Mutations in a nanobody designed against a Flavobacteriales lipoprotein-sorting protein

The target was the outer membrane lipoprotein-sorting protein from Flavobacteriales.

Target sequence: MRTILFLLILSSANFFAQNLLNPKNSGINPKLIKNETSEAVWYAEKADTKIEIGTIITEIKKLNQSDLLIRTTVKMKQAPDAKWTDSTLVKISDFEPIYHSSYNVNRDMVLRSGKDKVTGYYLDKKSQKKEIIEIPATNYFDSSSYAMLIRYLPLKENYTAEISIFDYNPKSEKKGIMKAYILDTQKAEYNGKPVWMVKTNDDISNRSATTTYYIDTITRKIEKQDMDMAGRRMSLETIR

Starting nanobody, numbered sequentially rather than by an antibody scheme: EVQLVESGGGLVQAGGSLRLSCVASGITISNDYLAWYRQPPGNERDWVATIFEDLDLYADSVKGRFTVSRDNAKNTLYLQMNSLEPEDTATYYCWDVMDIIWGQGTLVTVSS

Predicted complex (target, then binder):
């Protein structure tokens, strides 16, 4: 399973969440959250060459007064009919995770966030093997909500943070609570718009992959993501 | 420097099987977006299969007959080709999308 907005290679987690941003202390501003649907083009990049991999549709929807749905649908350029949908449900007030599903042609994953543990399953469709998930966890954000979470943080010049996240990958030795890092936040311009440039890495990649988010300072929409994985680059460019 | 080297091509009779290998050097390919393409004689390169993370995708013409996989310990991408048809005759190339680099190709000839 992979959240496209948070390109990941997984590692293990340690329980140090008490000194980290988590739903109880993140300081998000729920008034910034609006219903929206956006589309981005996903590129691989080298020097001045871009190769289109596919498109990504992201829907953010308040289901009611308390619950926010973040749904991402990926259409691969070579196989646009192949299913790849990620759905994450969080609390509007603080981004506390509720539910996460990730479906593609090869596997299904469901995570349910409980009081003191995450439960669910991972189904490998090729082998038909189903792994039951039950991992102790408290005070975290779901890793798939991370890009949206950043939009609603109290961003300012030089804003940094350590953020408690939960991630599950059956192929990783580490599963559960780990950290994401906002390394630097600077004001900049992108396509004539003032943006926050928010530079991040995380424990999922052992801090080897860097993502820079370009976030409109007023609407808080993500205009661009640049991902650098040891000199290999991908980008998401929002087109509407 | 990143380099991809294909091998395993050859002559095979229709209905036969063949496994192609693409060995990578200069990078670790464990999570790369990797693809197989083929170029039939006198034609353009056609997409065959892609592997990315836990996802593998196939062109309709090969679905059910070909399987793409990777071995992280050997830093190698594979294409298992079963139930080969004369229309599968082509030079097969591996493609690393993230590094934007092609291999040199390996020729597969399927005789009737």
């Amino acid at each position: 399973m992979r959240t496209i907005l948070f390109l990941l290679i997984l590692s293990s987690a340690n329980f140090f969440a008490q000194n980290l941003l988590n739903p109880k202390n993140s300081g998000i501003n729920p008034k910034l959250i609006k219903n929206e649907t956006s589309e981005a083009v996903w590129y691989a990049e080298k020097a001045d060459t871009k190769i289109e991999i596919g498109t990504i549709i992201t829907e953010i929807k308040k289901l009611n007064q308390s619950d926010l749905l973040i749904r991402t649908t990926v259409k691969m350029k070579q196989a646009p009919d192949a299913k790849w949908t990620d759905s994450t449900l969080v609390k509007i007030s603080d981004f506390e995770p509720i539910y996460h599903s990730s479906y593609n042609v090869n596997r299904d994953m469901v995570l349910r966030s409980g009081k003191d543990k995450v439960t669910g399953y991972y189904l490998d469709k090729k082998s038909q093997k189903k792994e039951i998930i039950e991992i102790p966890a408290t005070n975290y954000f779901d890793s798939s909500s991370y890009a949206m979470l950043i939009r609603y943080l109290p961003l300012k010049e030089n804003y940094t943070a350590e953020i408690s996240i939960f991630d599950y990958n059956p192929k990783s030795e580490k599963k559960g609570i780990m950290k994401a890092y906002i390394l630097d936040t600077q004001k900049a311009e992108y396509n004539g718009k003032p943006v926050w440039m928010v530079k991040t890495n995380d424990d999922i990649s052992n801090r080897s992959a860097t993502t820079t988010y370009y976030i409109d300072t007023i609407t808080r929409k993500i205009e661009k993501q640049d991902m650098d994985m040891a000199g290999r680059r991908m980008s998401l460019e929002t087109i509407r | 420097e990143v380099q991809l080297v294909e091998s395993g091509g050859g002559l095979v009779q229709a209905g036969g099987s063949l496994r192609l290998s693409c060995v990578a050097s200069g990078i670790t390919i464990s999570n790369d977006y990797l693809a197989w393409y083929r170029q039939p004689p006198g034609n353009e390169r056609d997409w065959v299969a892609t592997i990315f993370e836990d996802l593998d995708l196939y062109a309709d013409s090969v679905k059910g007959r070909f399987t793409v996989s990777r071995d992280n310990a050997k830093n190698t991408l594979y294409l298992q080709m079963n139930s080969l048809e004369p229309e599968d005759t082509a030079t097969y190339y591996c493609w690393d999308v993230m590094d934007i680099i092609w291999g040199q190709g390996t020729l597969v000839t399927v005789s009737s």

All structures, and each mutation's effect on binding, were computed rather than measured.

Trial 1. D99R, in the binder's CDR3, was predicted to be harmless but no improvement, so the starting design remained the template (the best design so far). The aspartate had formed a salt bridge with target R232 and a backbone hydrogen bond to target K46. Arginine lost both and lay against R232, bringing two positive charges together, while binder T28 lost its backbone hydrogen bond to R232. That this was tolerated suggested the original salt bridge contributed little.

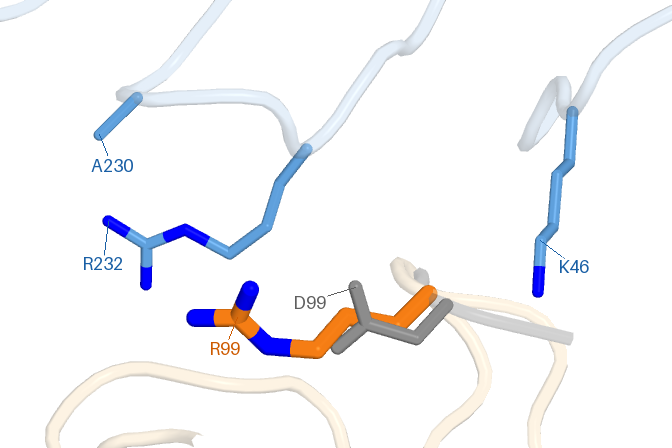
D99R with target K46, A230 and R232, showing the old side chain in gray, the new one in orange and target residues in blue. Throughout, dashed lines are the polar contacts of just the one model drawn; the description keeps to bonds found in a majority of the models.

Trial 2. L55N, in CDR2, made the nanobody far less likely to bind, by the model, and was discarded. Leucine had rested against target W84 and N104, whereas the variant could not be placed reliably on the target. Asparagine is similar in size but polar, so the loss of a hydrophobic partner for the tryptophan was a likely cause.

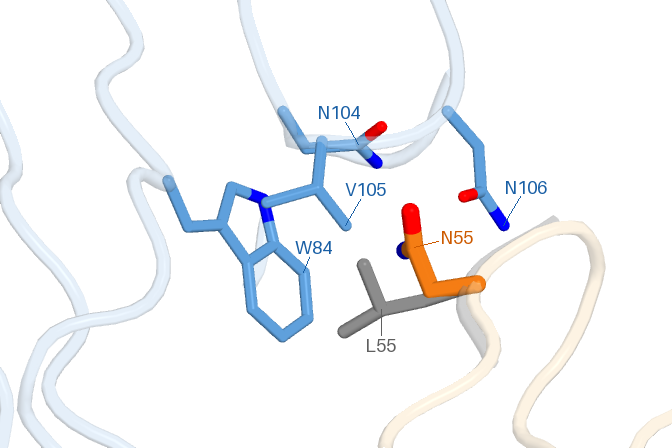
L55N laid onto the template's pose, with target W84, N104, V105 and N106.

Trial 3. With F52I and D56K together in CDR2, the nanobody was predicted to bind much more weakly, and neither was kept. Binder F52 had contacted target W42 and M234, while binder D56 had a hydrogen bond to target N106 and a salt bridge with target K126. No dependable complex emerged for the variant. Removing the aromatic ring, placing a positive charge near K126, or both could have been responsible.

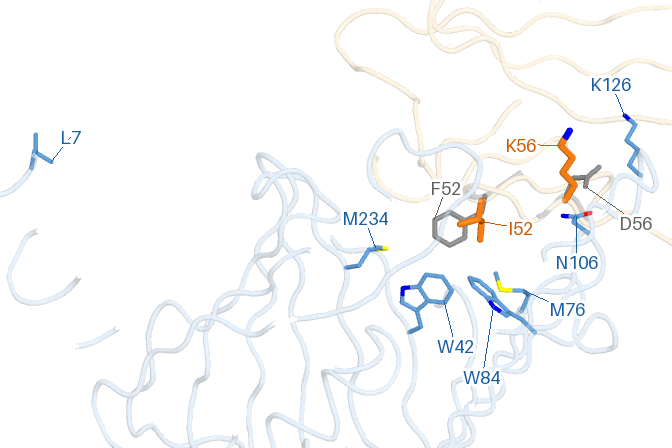
F52I and D56K, with target residues including W42, M76, W84, N106, K126 and M234.

Trial 4. L55S was predicted to be very harmful, and the template stayed as it was. As with asparagine, the binder found no well-defined position on the target. Serine is small and polar, and would cover little of the surface that leucine had occupied on target W84 and N104. The two single mutations together pointed to a need for nonpolar bulk here.

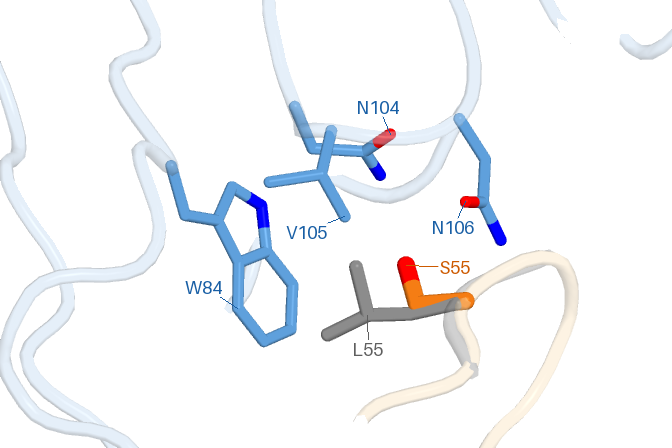
L55S superimposed on the template's pose, with target W84, N104, V105 and N106.

Trial 5. Combining D54I in CDR2 with I100L in CDR3 left the design much less likely to bind, by the model, and the pair was dropped. Binder D54 had made a hydrogen bond to target N104, a backbone hydrogen bond to N106 and a salt bridge with R107. Binder I100 had lain against target E45, K46, T49 and I51. The variant's placement was too uncertain to assign new contacts. Isoleucine cannot reproduce a carboxylate's polar interactions, which offered a plausible explanation, although the altered branching at position 100 may also have mattered.

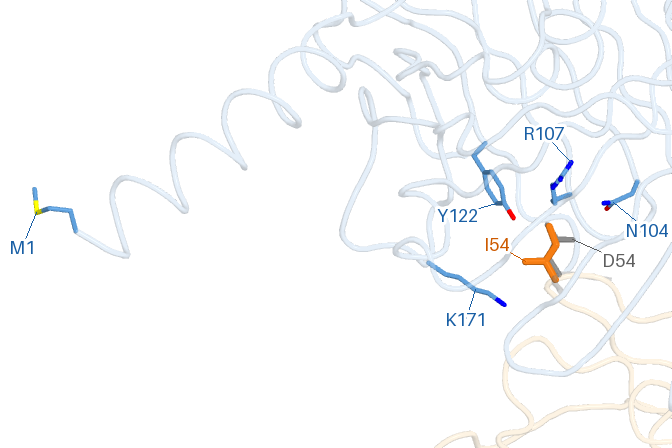
D54I, with target M1, N104, R107, Y122 and K171.

Trial 6. Predicted binding was essentially unchanged by M98I in CDR3, and the template retained methionine. Isoleucine touched the same target residues, R232 and M234, although binder T28 lost its backbone hydrogen bond to R232. This site apparently accepted either a flexible or a branched hydrophobic side chain.

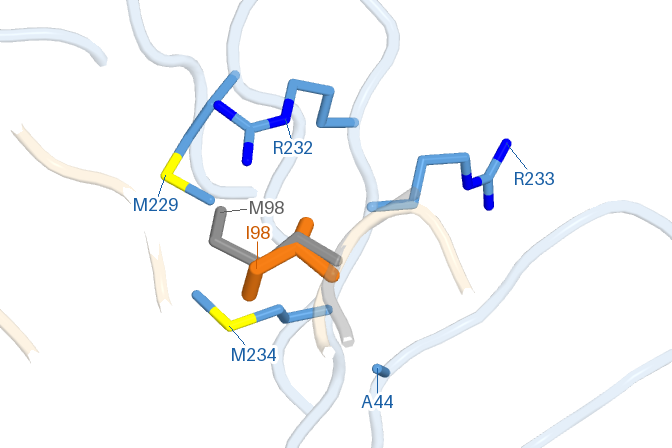
M98I, with target A44, M229, R232, R233 and M234.

Trial 7. D56E, in CDR2, was predicted to be harmless, with no gain to carry forward. Glutamate preserved the salt bridge with target K126 and still bonded to target N106, now through a backbone hydrogen bond, while binder D54 lost its own backbone bond to N106. Keeping the negative charge seemed to let the loop accommodate an extra methylene group.

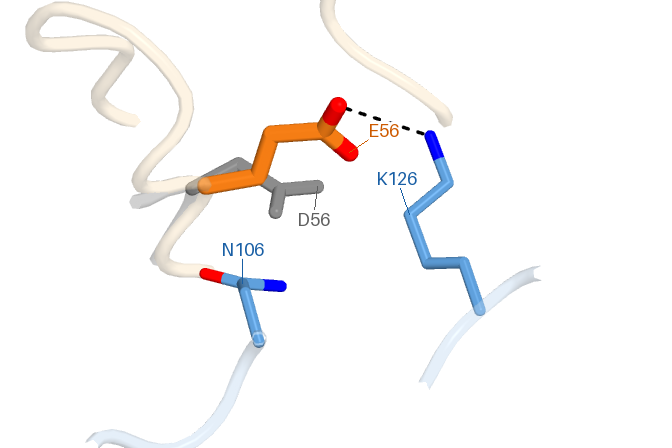
D56E, with target N106 and K126.

Trial 8. The CDR3 double mutant V97I and M98F was predicted to bind more tightly and became the template. Binder residue 97 kept its contact with target I51 and exchanged target I53 for A44. Phenylalanine at 98 retained target R232 and M234 and also reached A44, while binder D99 lost its salt bridge with R232. The larger hydrophobic side chains may have filled space over the small alanine, but neither mutation was tested alone.

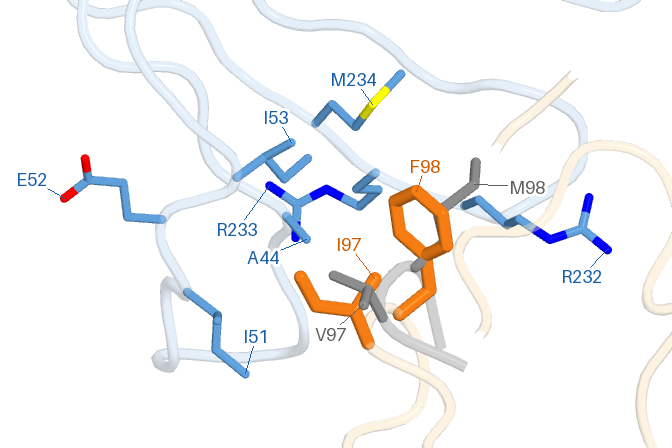
V97I and M98F, with target A44, I51, E52, I53, R232, R233 and M234.

Trial 9. S30Y in CDR1 and F98Y in CDR3 were together predicted to be harmful and were not adopted. Binder S30 had only grazed target R232, and its tyrosine replacement found no lasting partner. Tyrosine at 98 kept the phenylalanine's contacts and added target R233, including a hydrogen bond to its backbone. Elsewhere, binder I27, F52 and L55 gained contacts with target R232, M234 and M76, respectively, and binder I100 lost target K46. These mostly added contacts did not explain the decline.

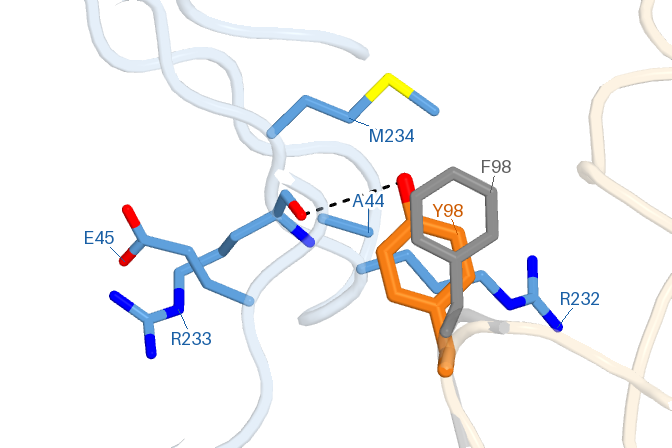
F98Y, with target A44, E45, R232, R233 and M234.

Trial 10. A design carrying L55Y and L57A in CDR2 was predicted to bind far more weakly and was set aside. Binder L55 had met target W84 and N104, and binder L57 had covered target M76 and A79. The variant had no convincing arrangement on the target. Tyrosine may have been too large or polar for the first site, or alanine too short for the second; the trial did not separate these possibilities.

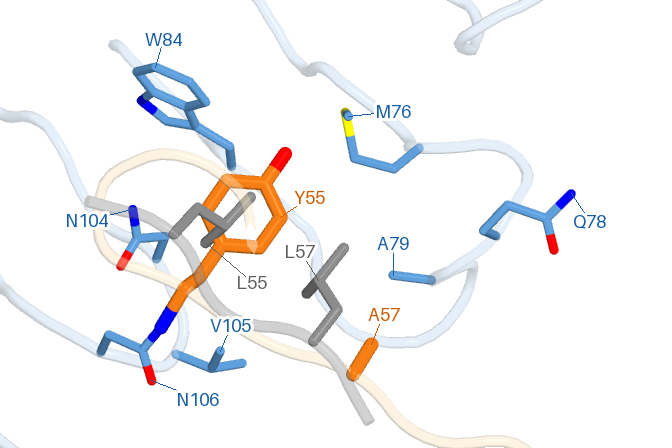
L55Y and L57A, with target M76, Q78, A79, W84, N104, V105 and N106.

Trial 11. T28S in CDR1 with D99Q in CDR3 made the design more likely to bind, by the model, and both entered the template. Serine maintained the threonine's backbone hydrogen bond to target R232. Binder D99 had by this stage formed a salt bridge with target K46, which glutamine replaced with side-chain and backbone hydrogen bonds to the same lysine. The longer, neutral amide may have fitted better there, though a contribution from T28S could not be excluded.

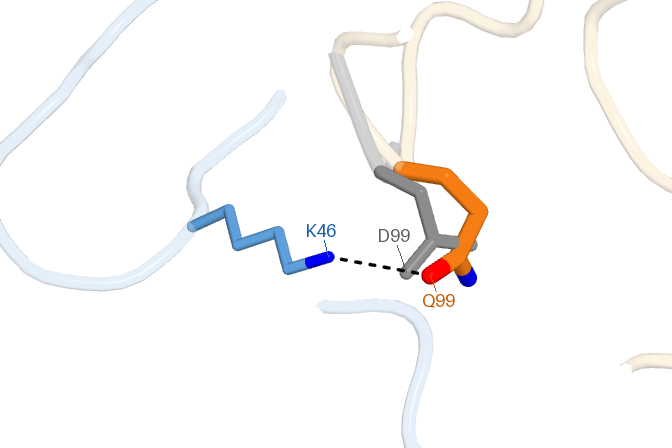
D99Q, with target K46.

Trial 12. S30D, in CDR1, was predicted to be helpful and was carried forward. The serine had no persistent target contact in the template, whereas the aspartate residue made a backbone hydrogen bond to target R232. Binder S28 lost its backbone bond to that arginine, and binder D32 lost both its packing and its salt bridge with it. An added negative charge might suit the surroundings of R232, but this exchange of contacts did not clearly account for the gain.

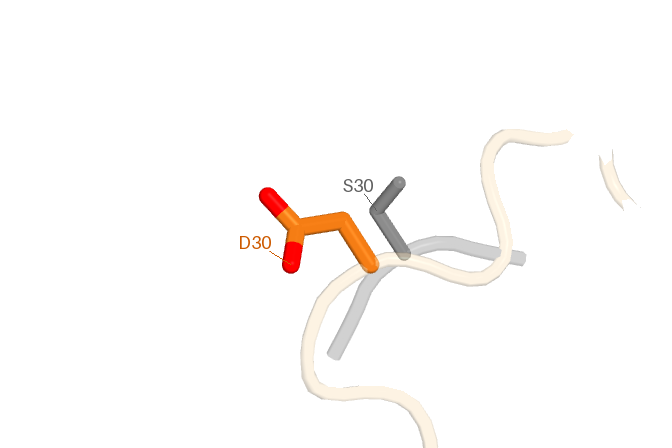
S30D, with no target residue near enough to be drawn.

Trial 13. With N31D in CDR1, the nanobody was about as likely to bind as before, by the model, and the template kept asparagine. Both side chains only brushed target R232, so the extra charge was probably too peripheral to matter.

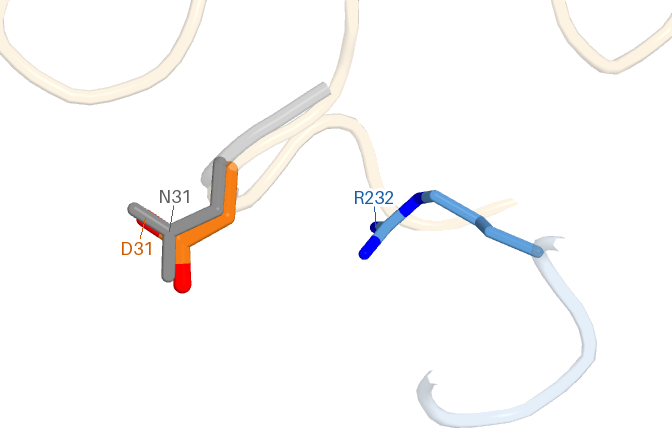
N31D, with target R232.

Trial 14. The CDR2 mutation E53I gave a design predicted to bind more tightly, which became the template. Neither glutamate nor isoleucine at binder position 53 engaged the target consistently, so direct contacts offered no explanation. An indirect effect on loop shape or charge, between the contacting binder residues F52 and D54, was possible.

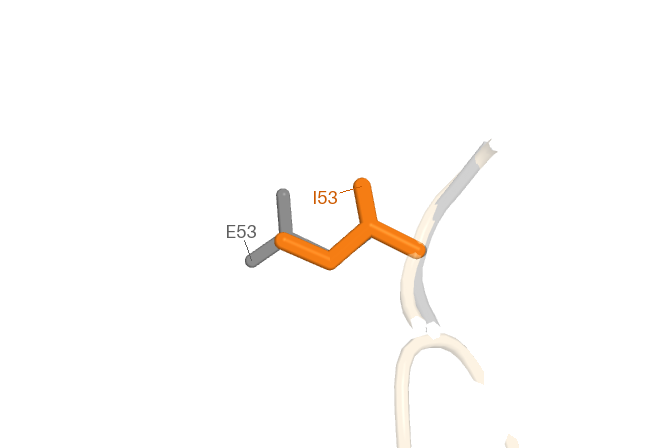
E53I, with no target residue close enough to be shown.

The best design overall came from trial 14 and carried T28S, S30D, E53I, V97I, M98F and D99Q. It was far more likely to bind than the starting nanobody, by the model, and its interface was predicted with confidence.

Final sequence: EVQLVESGGGLVQAGGSLRLSCVASGISIDNDYLAWYRQPPGNERDWVATIFIDLDLYADSVKGRFTVSRDNAKNTLYLQMNSLEPEDTATYYCWDIFQIIWGQGTLVTVSS

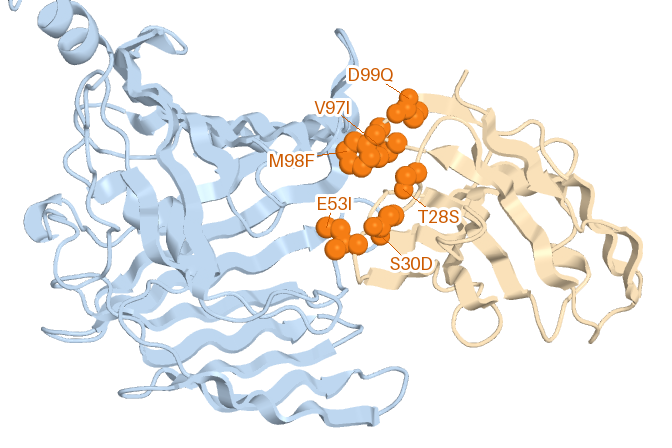
The whole final complex, with the target in pale blue, the binder in pale orange and side chains that differ from the start as orange spheres.

The predictions favored a binder that preserved the contacting residues of CDR2. These were an aromatic F52 against target W42 and M76, leucines at 55 and 57 against target W84 and M76, respectively, and acidic residues at 54 and 56 opposite target R107 and K126. The evidence was clearest for L55, since binder positions 52, 54 and 57 were changed only in pairs. Either aspartate or glutamate served at 56, and isoleucine was preferred to glutamate at the noncontacting position 53. Nearby, framework residues Y37 and W47 met target Q78.

In CDR3, the predictions favored hydrophobic side chains (W95, I97, F98 and I100) over the target strands bearing A44, I51 and M234. They also favored glutamine at 99 beside target K46, at least in combination with serine at 28. In CDR1, aspartate was preferred at 30 but made no difference at 31, and salt bridges to target R232 appeared dispensable. The changes to avoid, by the model, were small polar residues at binder position 55, the paired mutations that removed a CDR2 acid or reshaped its leucines, and, less severely, tyrosines at both 30 and 98.